The target was a SnoaL-like domain-containing protein from Micrococcaceae. Its site combined an exposed, partly hydrophobic sheet surface with neighbouring loops, a short helix and a strand near the C-terminus.

Target sequence: MTEPTPSQKFHAIITAIATGELEALDSLVRYDIVDHNLIPAQGDGRPGLKYWAKSLRQAIPDLTGTVQDTVAEANKVAGRVQWAGTHSGDYMGVAATDAWIEFESFYILHFSDGLAVEWWDGTDTRQALRQAGATLTLPSPDREGSRW

Starting minibinder, 63 residues: GYDYRMIYEKQPAILKLPSGEELEVEVLEVLAITIDTDTGKEKVRKIYQFSKETLKELARRSQ

Here is the predicted structure of the unmutated complex.
Amino acid sequence: MTEPTPSQKFHAIITAIATGELEALDSLVRYDIVDHNLIPAQGDGRPGLKYWAKSLRQAIPDLTGTVQDTVAEANKVAGRVQWAGTHSGDYMGVAATDAWIEFESFYILHFSDGLAVEWWDGTDTRQALRQAGATLTLPSPDREGSRW
Amino acid sequence: GYDYRMIYEKQPAILKLPSGEELEVEVLEVLAITIDTDTGKEKVRKIYQFSKETLKELARRSQ
């Protein structure tokens, strides 16, 4: 048995995203993968992940992604990825600033029959945008709202 | 063993662009949680990203 481990497949998925070789996802991610963040998709599944990956590389054409660590158990892996590159294109409505940006993502993947079938994504977009000169501010709580 | 969860919660926020323009946006507060199932202990990381509705709006705005 020489099947890659979930951690090895996680590395391959991150490599595909970072390099833009998104056809590699066809052998790593099931077409109907469930994405558990709150983004409804046409990209429910592999097309959504490819769209996201394309958008990231359009904003950061020199994107690199380094897997910082993984924790794997059975058919599951949680991984932390450091993304880095030059803010050279529009990213989330922010025009290119040419700033060097570094930010982390946390991913949880579940596998079935050797393919990723569930995906959770937590990306520190606030950190990325701050380095590009955009700030994200949360309003103070209003304990009574706007009503009286 | 271990278990893993992400919890997403929508919050309003203000995005200040490098130009100084301010936009009302919706973010997801993301709790990335690792749970030791033998002890019940949790490690939690909190981060912020845009909701999908906000991403769609920002994409329309930049066209």

Every structure and outcome here was computed, with binding judged from modelled complexes and never measured.

At the start, the binder's first and third strands lay across target Val71, Phe106 and Ile108 and made backbone hydrogen bonds around target Thr125 and Thr135. Its helix met target Pro40 and Met92. Each mutant was built on the best design so far, the current lead, and compared with it.

## Mutant 1: Y4F/P12E/L58W

Y4F/P12E/L58W was predicted to bind about as well as the starting design, which remained the lead. Binder Phe4, on the first strand, spread further over the target around Val71, while Glu12 stayed peripheral. Trp58, in the binder's helix, reached target Leu129 and Ala132, but binder Leu55 lost target Met92. Gains and losses may have cancelled.

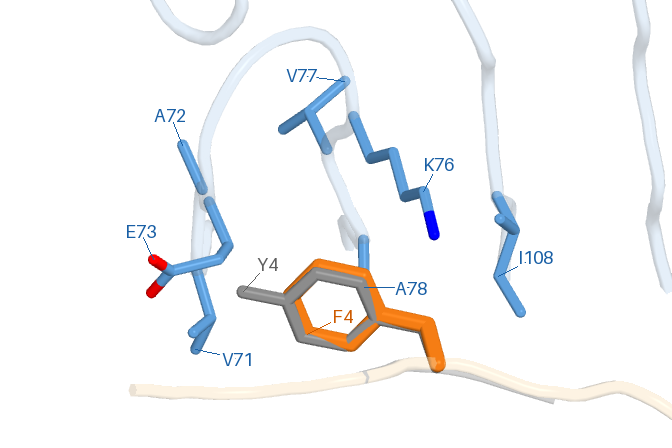
Y4F beside target Val71, Ala78 and Ile108, with the old side chain gray, the new one orange and target residues blue. Only one of the repeated predictions is pictured each time, with dashes for its possible hydrogen bonds; the description keeps to bonds found in a majority of the models.

## Mutant 2: A13G/R45K

The computed effect of A13G/R45K was favorable, and both mutations were carried forward. Gly13, on the binder's first strand, gave up alanine's contact with target Leu136. Lys45, on its third strand, still touched target Phe106 without arginine's close approach to target Arg80. Reduced repulsion may have helped, although that like-charge pairing returned in later models.

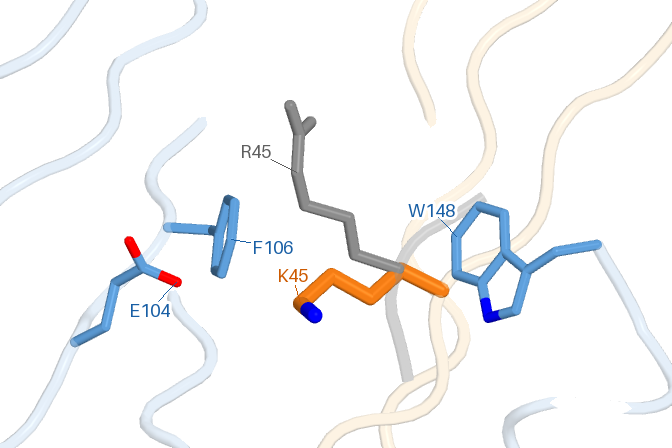
R45K near target Glu104, Phe106 and Trp148.

## Mutant 3: Y4H/K46M/Y48L

In silico, Y4H/K46M/Y48L lowered affinity sharply and gave no reliable complex. Binder Tyr4 had covered target Val71, Ala78 and Ile108, and binder Tyr48 had rested against target Arg126 and Leu138; binder Lys46 was marginal. Losing both tyrosines was a plausible cause.

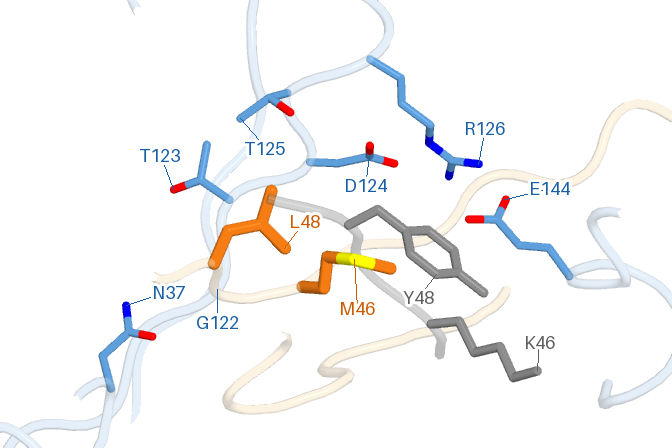
Y48L and K46M laid onto the earlier design's pose, near target Asp124, Thr125 and Arg126.

## Mutant 4: T37S/I47Y/K52Y

T37S/I47Y/K52Y was predicted to bind more tightly and became the current lead. Tyr47, on the binder's third strand, kept isoleucine's packing against target Phe106 and added a hydrogen bond to target Glu104. In the helix, Tyr52 extended lysine's contact with target Leu38 to Ile39 and Pro40. Either ring could have helped, while binder loop position 37 made no lasting contact before or after.

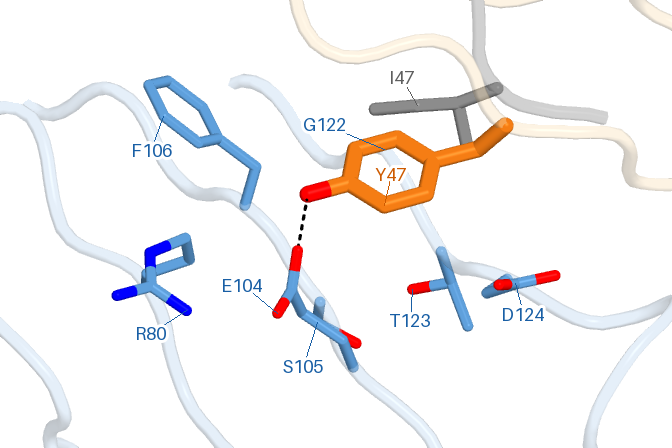
I47Y among target Glu104, Phe106 and Asp124.

## Mutant 5: A32N/K46D/L58I

The modelled effect of A32N/K46D/L58I was strongly unfavorable, leaving the binder's placement uncertain. Binder Ala32, on the second strand, had touched target Phe106, a poor neighbour for polar asparagine. Binder Lys46 had hydrogen-bonded to the backbone of target Arg143, which aspartate might not manage, and binder Leu58 had met target Gly93. Their effects could not be separated.

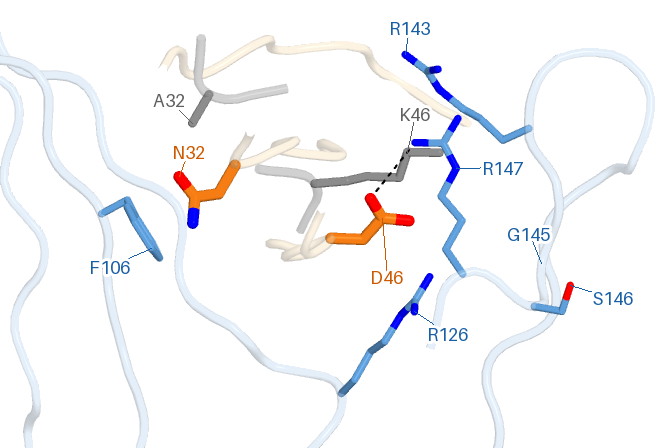
K46D and A32N near target Phe106, Arg126 and Arg143.

## Mutant 6: P18K/Y47W/L55V

In the calculations, P18K/Y47W/L55V greatly reduced affinity. Binder Lys18 lost the loop proline's packing against target Val94 and Ala134. Binder Trp47 still covered target Phe106 but traded the hydrogen bond to Glu104 for one to the Thr123 backbone. The shorter binder Val55 no longer reached target Pro40. Each loss may have contributed.

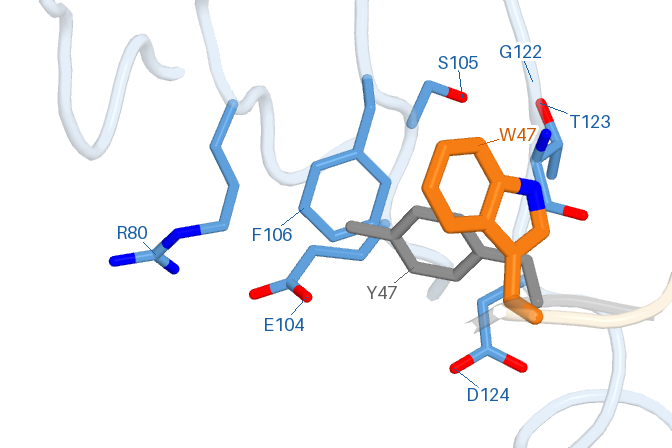
Y47W beside target Glu104, Phe106 and Thr123.

## Mutant 7: Y4F/F50L

Y4F/F50L was expected to bind more tightly, and both mutations entered the current lead. Binder Phe4 gave up hydrogen bonds to the target backbone but packed more broadly, adding Ala72, Glu73 and Val77. Leu50, on the binder's third strand, kept target Leu129 and Leu136 while releasing Met92 and Thr125, and neighbouring Gln49 settled against target Thr123 and Thr125. The fit may have improved, but Y4F had also appeared in the neutral first mutant, so credit remained uncertain.

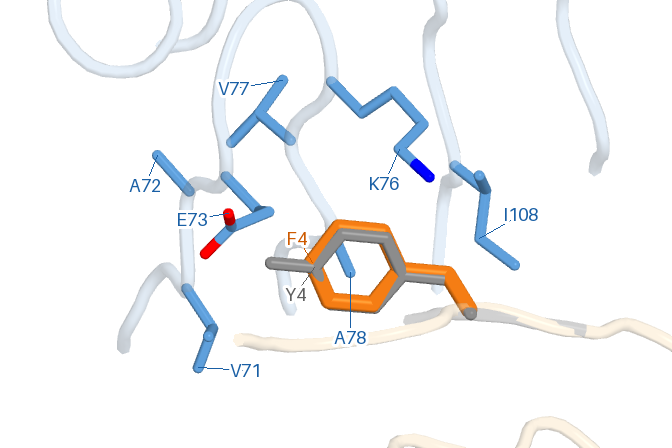
Y4F against target Val71, Ala72, Glu73 and Val77.

## Mutant 8: L15Q/Y47E/Q49Y

L15Q/Y47E/Q49Y had a severely unfavorable predicted effect and yielded no dependable complex. Glutamate replaced the binder tyrosine that had bonded to target Glu104, probably inviting repulsion. The binder also lost Gln49, which had bonded to the backbone of target Thr123, and Leu15, which had only grazed target Leu129 and Leu136.

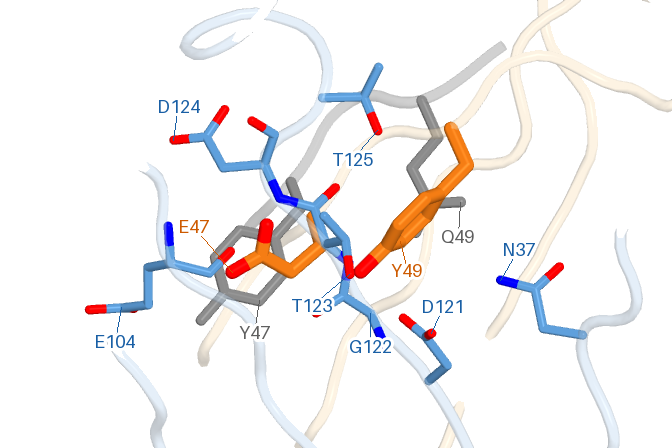
Q49Y and Y47E laid onto the earlier design's pose, near target Glu104, Thr123 and Thr125.

## Mutant 9: K16Q/A32F/L55M

In silico, K16Q/A32F/L55M lowered affinity. Binder Gln16 preserved the backbone pairing with target Thr135. Binder Phe32 added contacts with target Ala78 and Ile108, and binder Met55 added target Ile39. These broader contacts did not explain the decline.

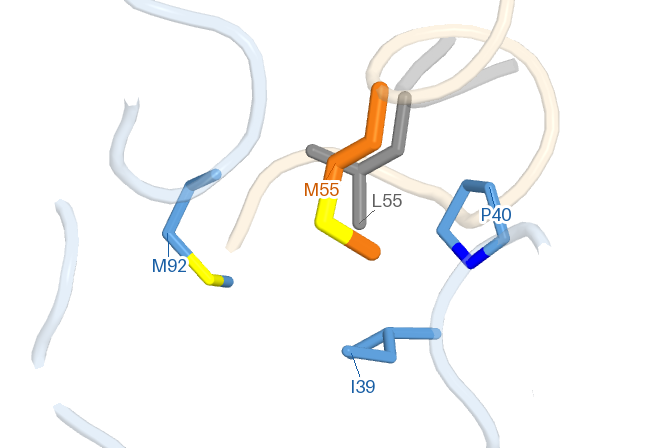
L55M beside target Ile39, Pro40 and Met92.

## Mutant 10: Q11W/L17M/L55F

Q11W/L17M/L55F was predicted to bind more loosely than the current lead. On the binder's first strand, two marginal positions gained packing, Trp11 against target Pro139 and Met17 against target Val94. However, binder Phe55 lost target Pro40, and binder Gln49 lost its packing against target Thr123 and Thr125, perhaps outweighing the gains.

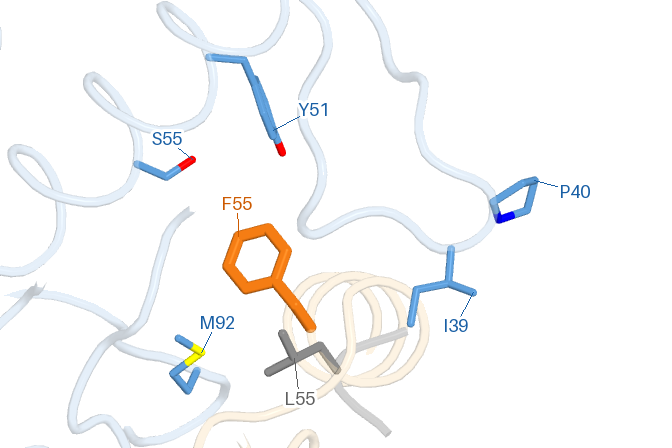
L55F near target Ile39, Pro40 and Met92.

## Mutant 11: L17Q/L50M

The computed effect of L17Q/L50M was highly unfavorable, with no convincing binding arrangement. Binder Leu17 had only brushed target Val94, so glutamine may have disturbed the binder's own packing. Flexible methionine may also have suited target Leu129 and Leu136 less well than binder Leu50 had.

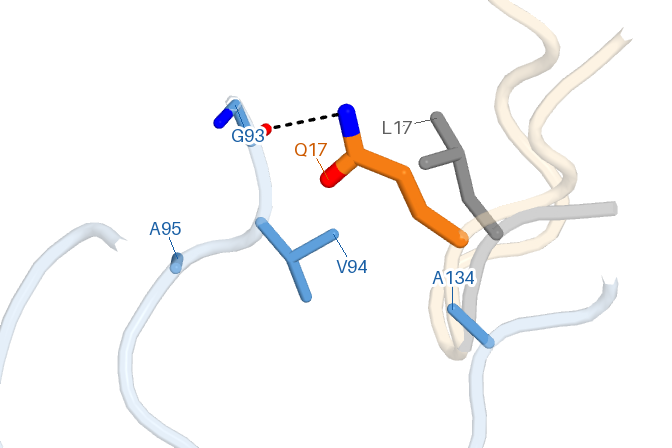
L17Q near target Gly93, Val94 and Ala134.

## Mutant 12: Q11R/V27A

In the model, Q11R/V27A left affinity about unchanged and was not kept. Binder Arg11 turned a glancing contact into packing against target Leu138 and a hydrogen bond to the Ser140 backbone. Ala27, on the binder's second strand, kept target Leu136 but lost Leu138, possibly offsetting that gain.

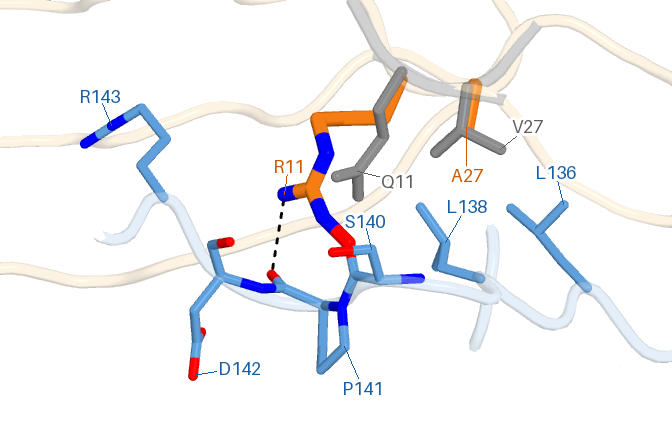
Q11R and V27A near target Leu136, Leu138 and Ser140.

## Mutant 13: Y2F/L15F

Y2F/L15F was predicted to be on par with the current lead, which stayed in place. Binder Phe2 kept tyrosine's contacts with target Val71 and Glu73, suggesting that the hydroxyl mattered little. Binder Phe15 packed against target Val94, Leu129 and Leu136, which leucine had scarcely reached, without evident benefit.

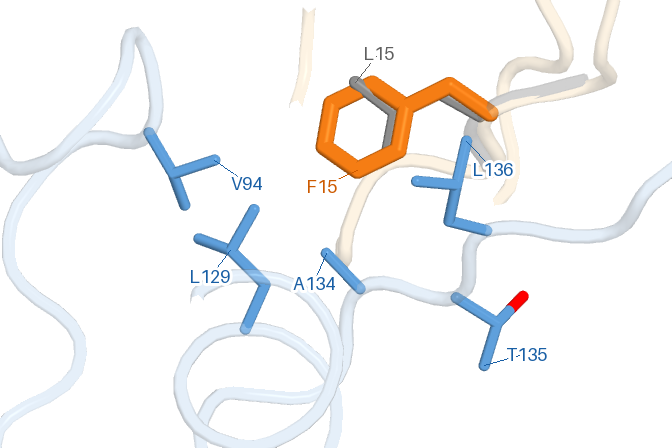
L15F among target Val94, Leu129 and Leu136.

## Mutant 14: Y48R/L55F

Y48R/L55F had a strongly unfavorable modelled effect. Binder Arg48 retained the backbone pairing with target Thr125 and Arg126, but lost tyrosine's hydrogen bond to Asp142 and brought positive charge beside Arg126. Binder Phe55 again lost target Pro40. The milder decline of the other L55F mutant hinted that the arginine added a penalty.

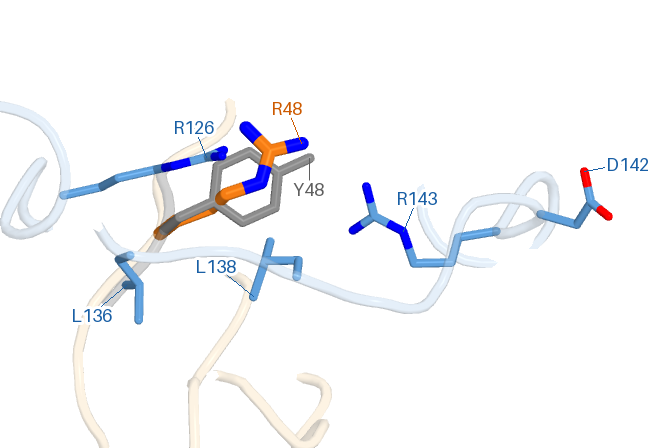
Y48R near target Arg126, Leu138 and Asp142.

## Mutant 15: Y2H/Y8V/L15Q

In silico, Y2H/Y8V/L15Q cut affinity steeply. Binder His2 kept its backbone bond to target Glu73 but packed less broadly. Val8, on the binder's first strand, touched target Leu38 but lost tyrosine's packing against Asn37 and Trp120 and its bond to the Asp121 backbone, plausibly the main cost. Binder Gln15 gained a bond to the backbone of target Met92, apparently too little to compensate.

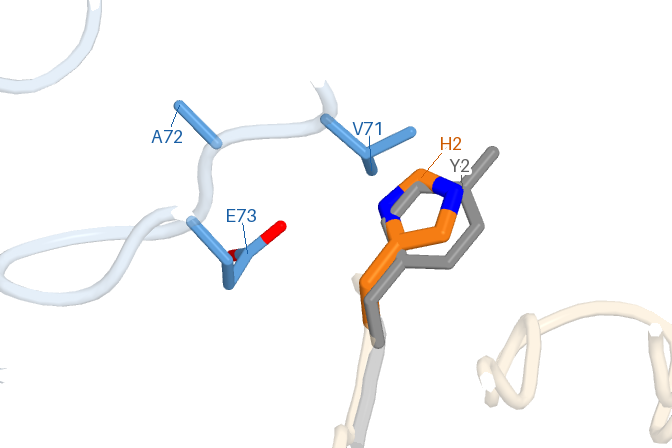
Y2H beside target Val71, Ala72 and Glu73.

## Mutant 16: F4H/Y8V/K16F

F4H/Y8V/K16F was predicted to bind far more loosely. The more polar binder His4 bonded to the backbone of target Val71 but covered less surface than phenylalanine, and binder Val8 had no stable partner. Binder Phe16 kept the backbone pairing with target Thr135 and added packing against Thr135 and Thr137. The changes at positions 4 and 8 were the likelier causes.

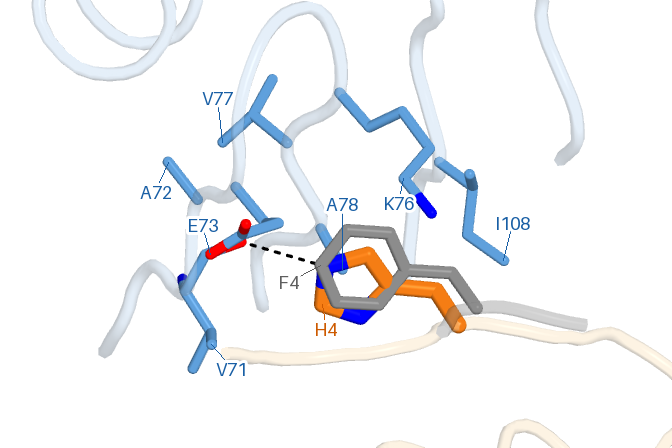
F4H against target Val71, Ala78 and Ile108.

## What the target wants

The best design was mutant 7, which carried Y4F/A13G/T37S/R45K/I47Y/F50L/K52Y. It had a confidently modelled interface and was predicted to bind far better than the start.

Final sequence: GYDFRMIYEKQPGILKLPSGEELEVEVLEVLAITIDSDTGKEKVKKYYQLSYETLKELARRSQ

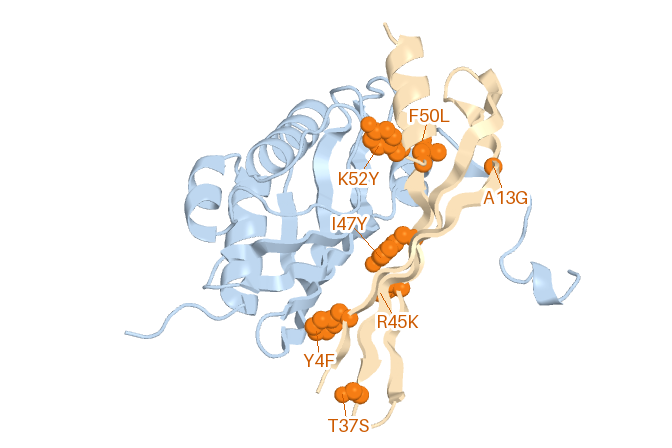
The whole final complex, with the target pale blue, the binder pale orange and side chains differing from the start as orange spheres.

Because mutations always came in groups, preferences at single positions remained inferences. The predictions favored a binder anchored by backbone pairing, from positions 14 and 16 to target Thr137 and Thr135, and from position 48 to target Thr125 and Arg126.

On the binder's first strand, they favored phenylalanine at position 4 over target Val71, Ala78 and Ile108, and tyrosine at 8 beside target Trp120. Binder Met6, never varied, covered target Phe106. On the third strand, they favored tyrosine at 47 for target Phe106 and Glu104, tyrosine at 48 for target Arg126 and Asp142, and leucine at 50 for target Leu129 and Leu136. In the helix, Tyr52 and Leu55 suited the target's Pro40 region.

The predictions disfavored binder variants with histidine at 4, valine at 8, glutamine at 15 or 17, or replacements for Leu55. They also argued against negative charge at 47 near target Glu104 and positive charge at 48 near target Arg126. Extra contacts around binder positions 11, 15 and 32 brought no net predicted gain in the combinations tried.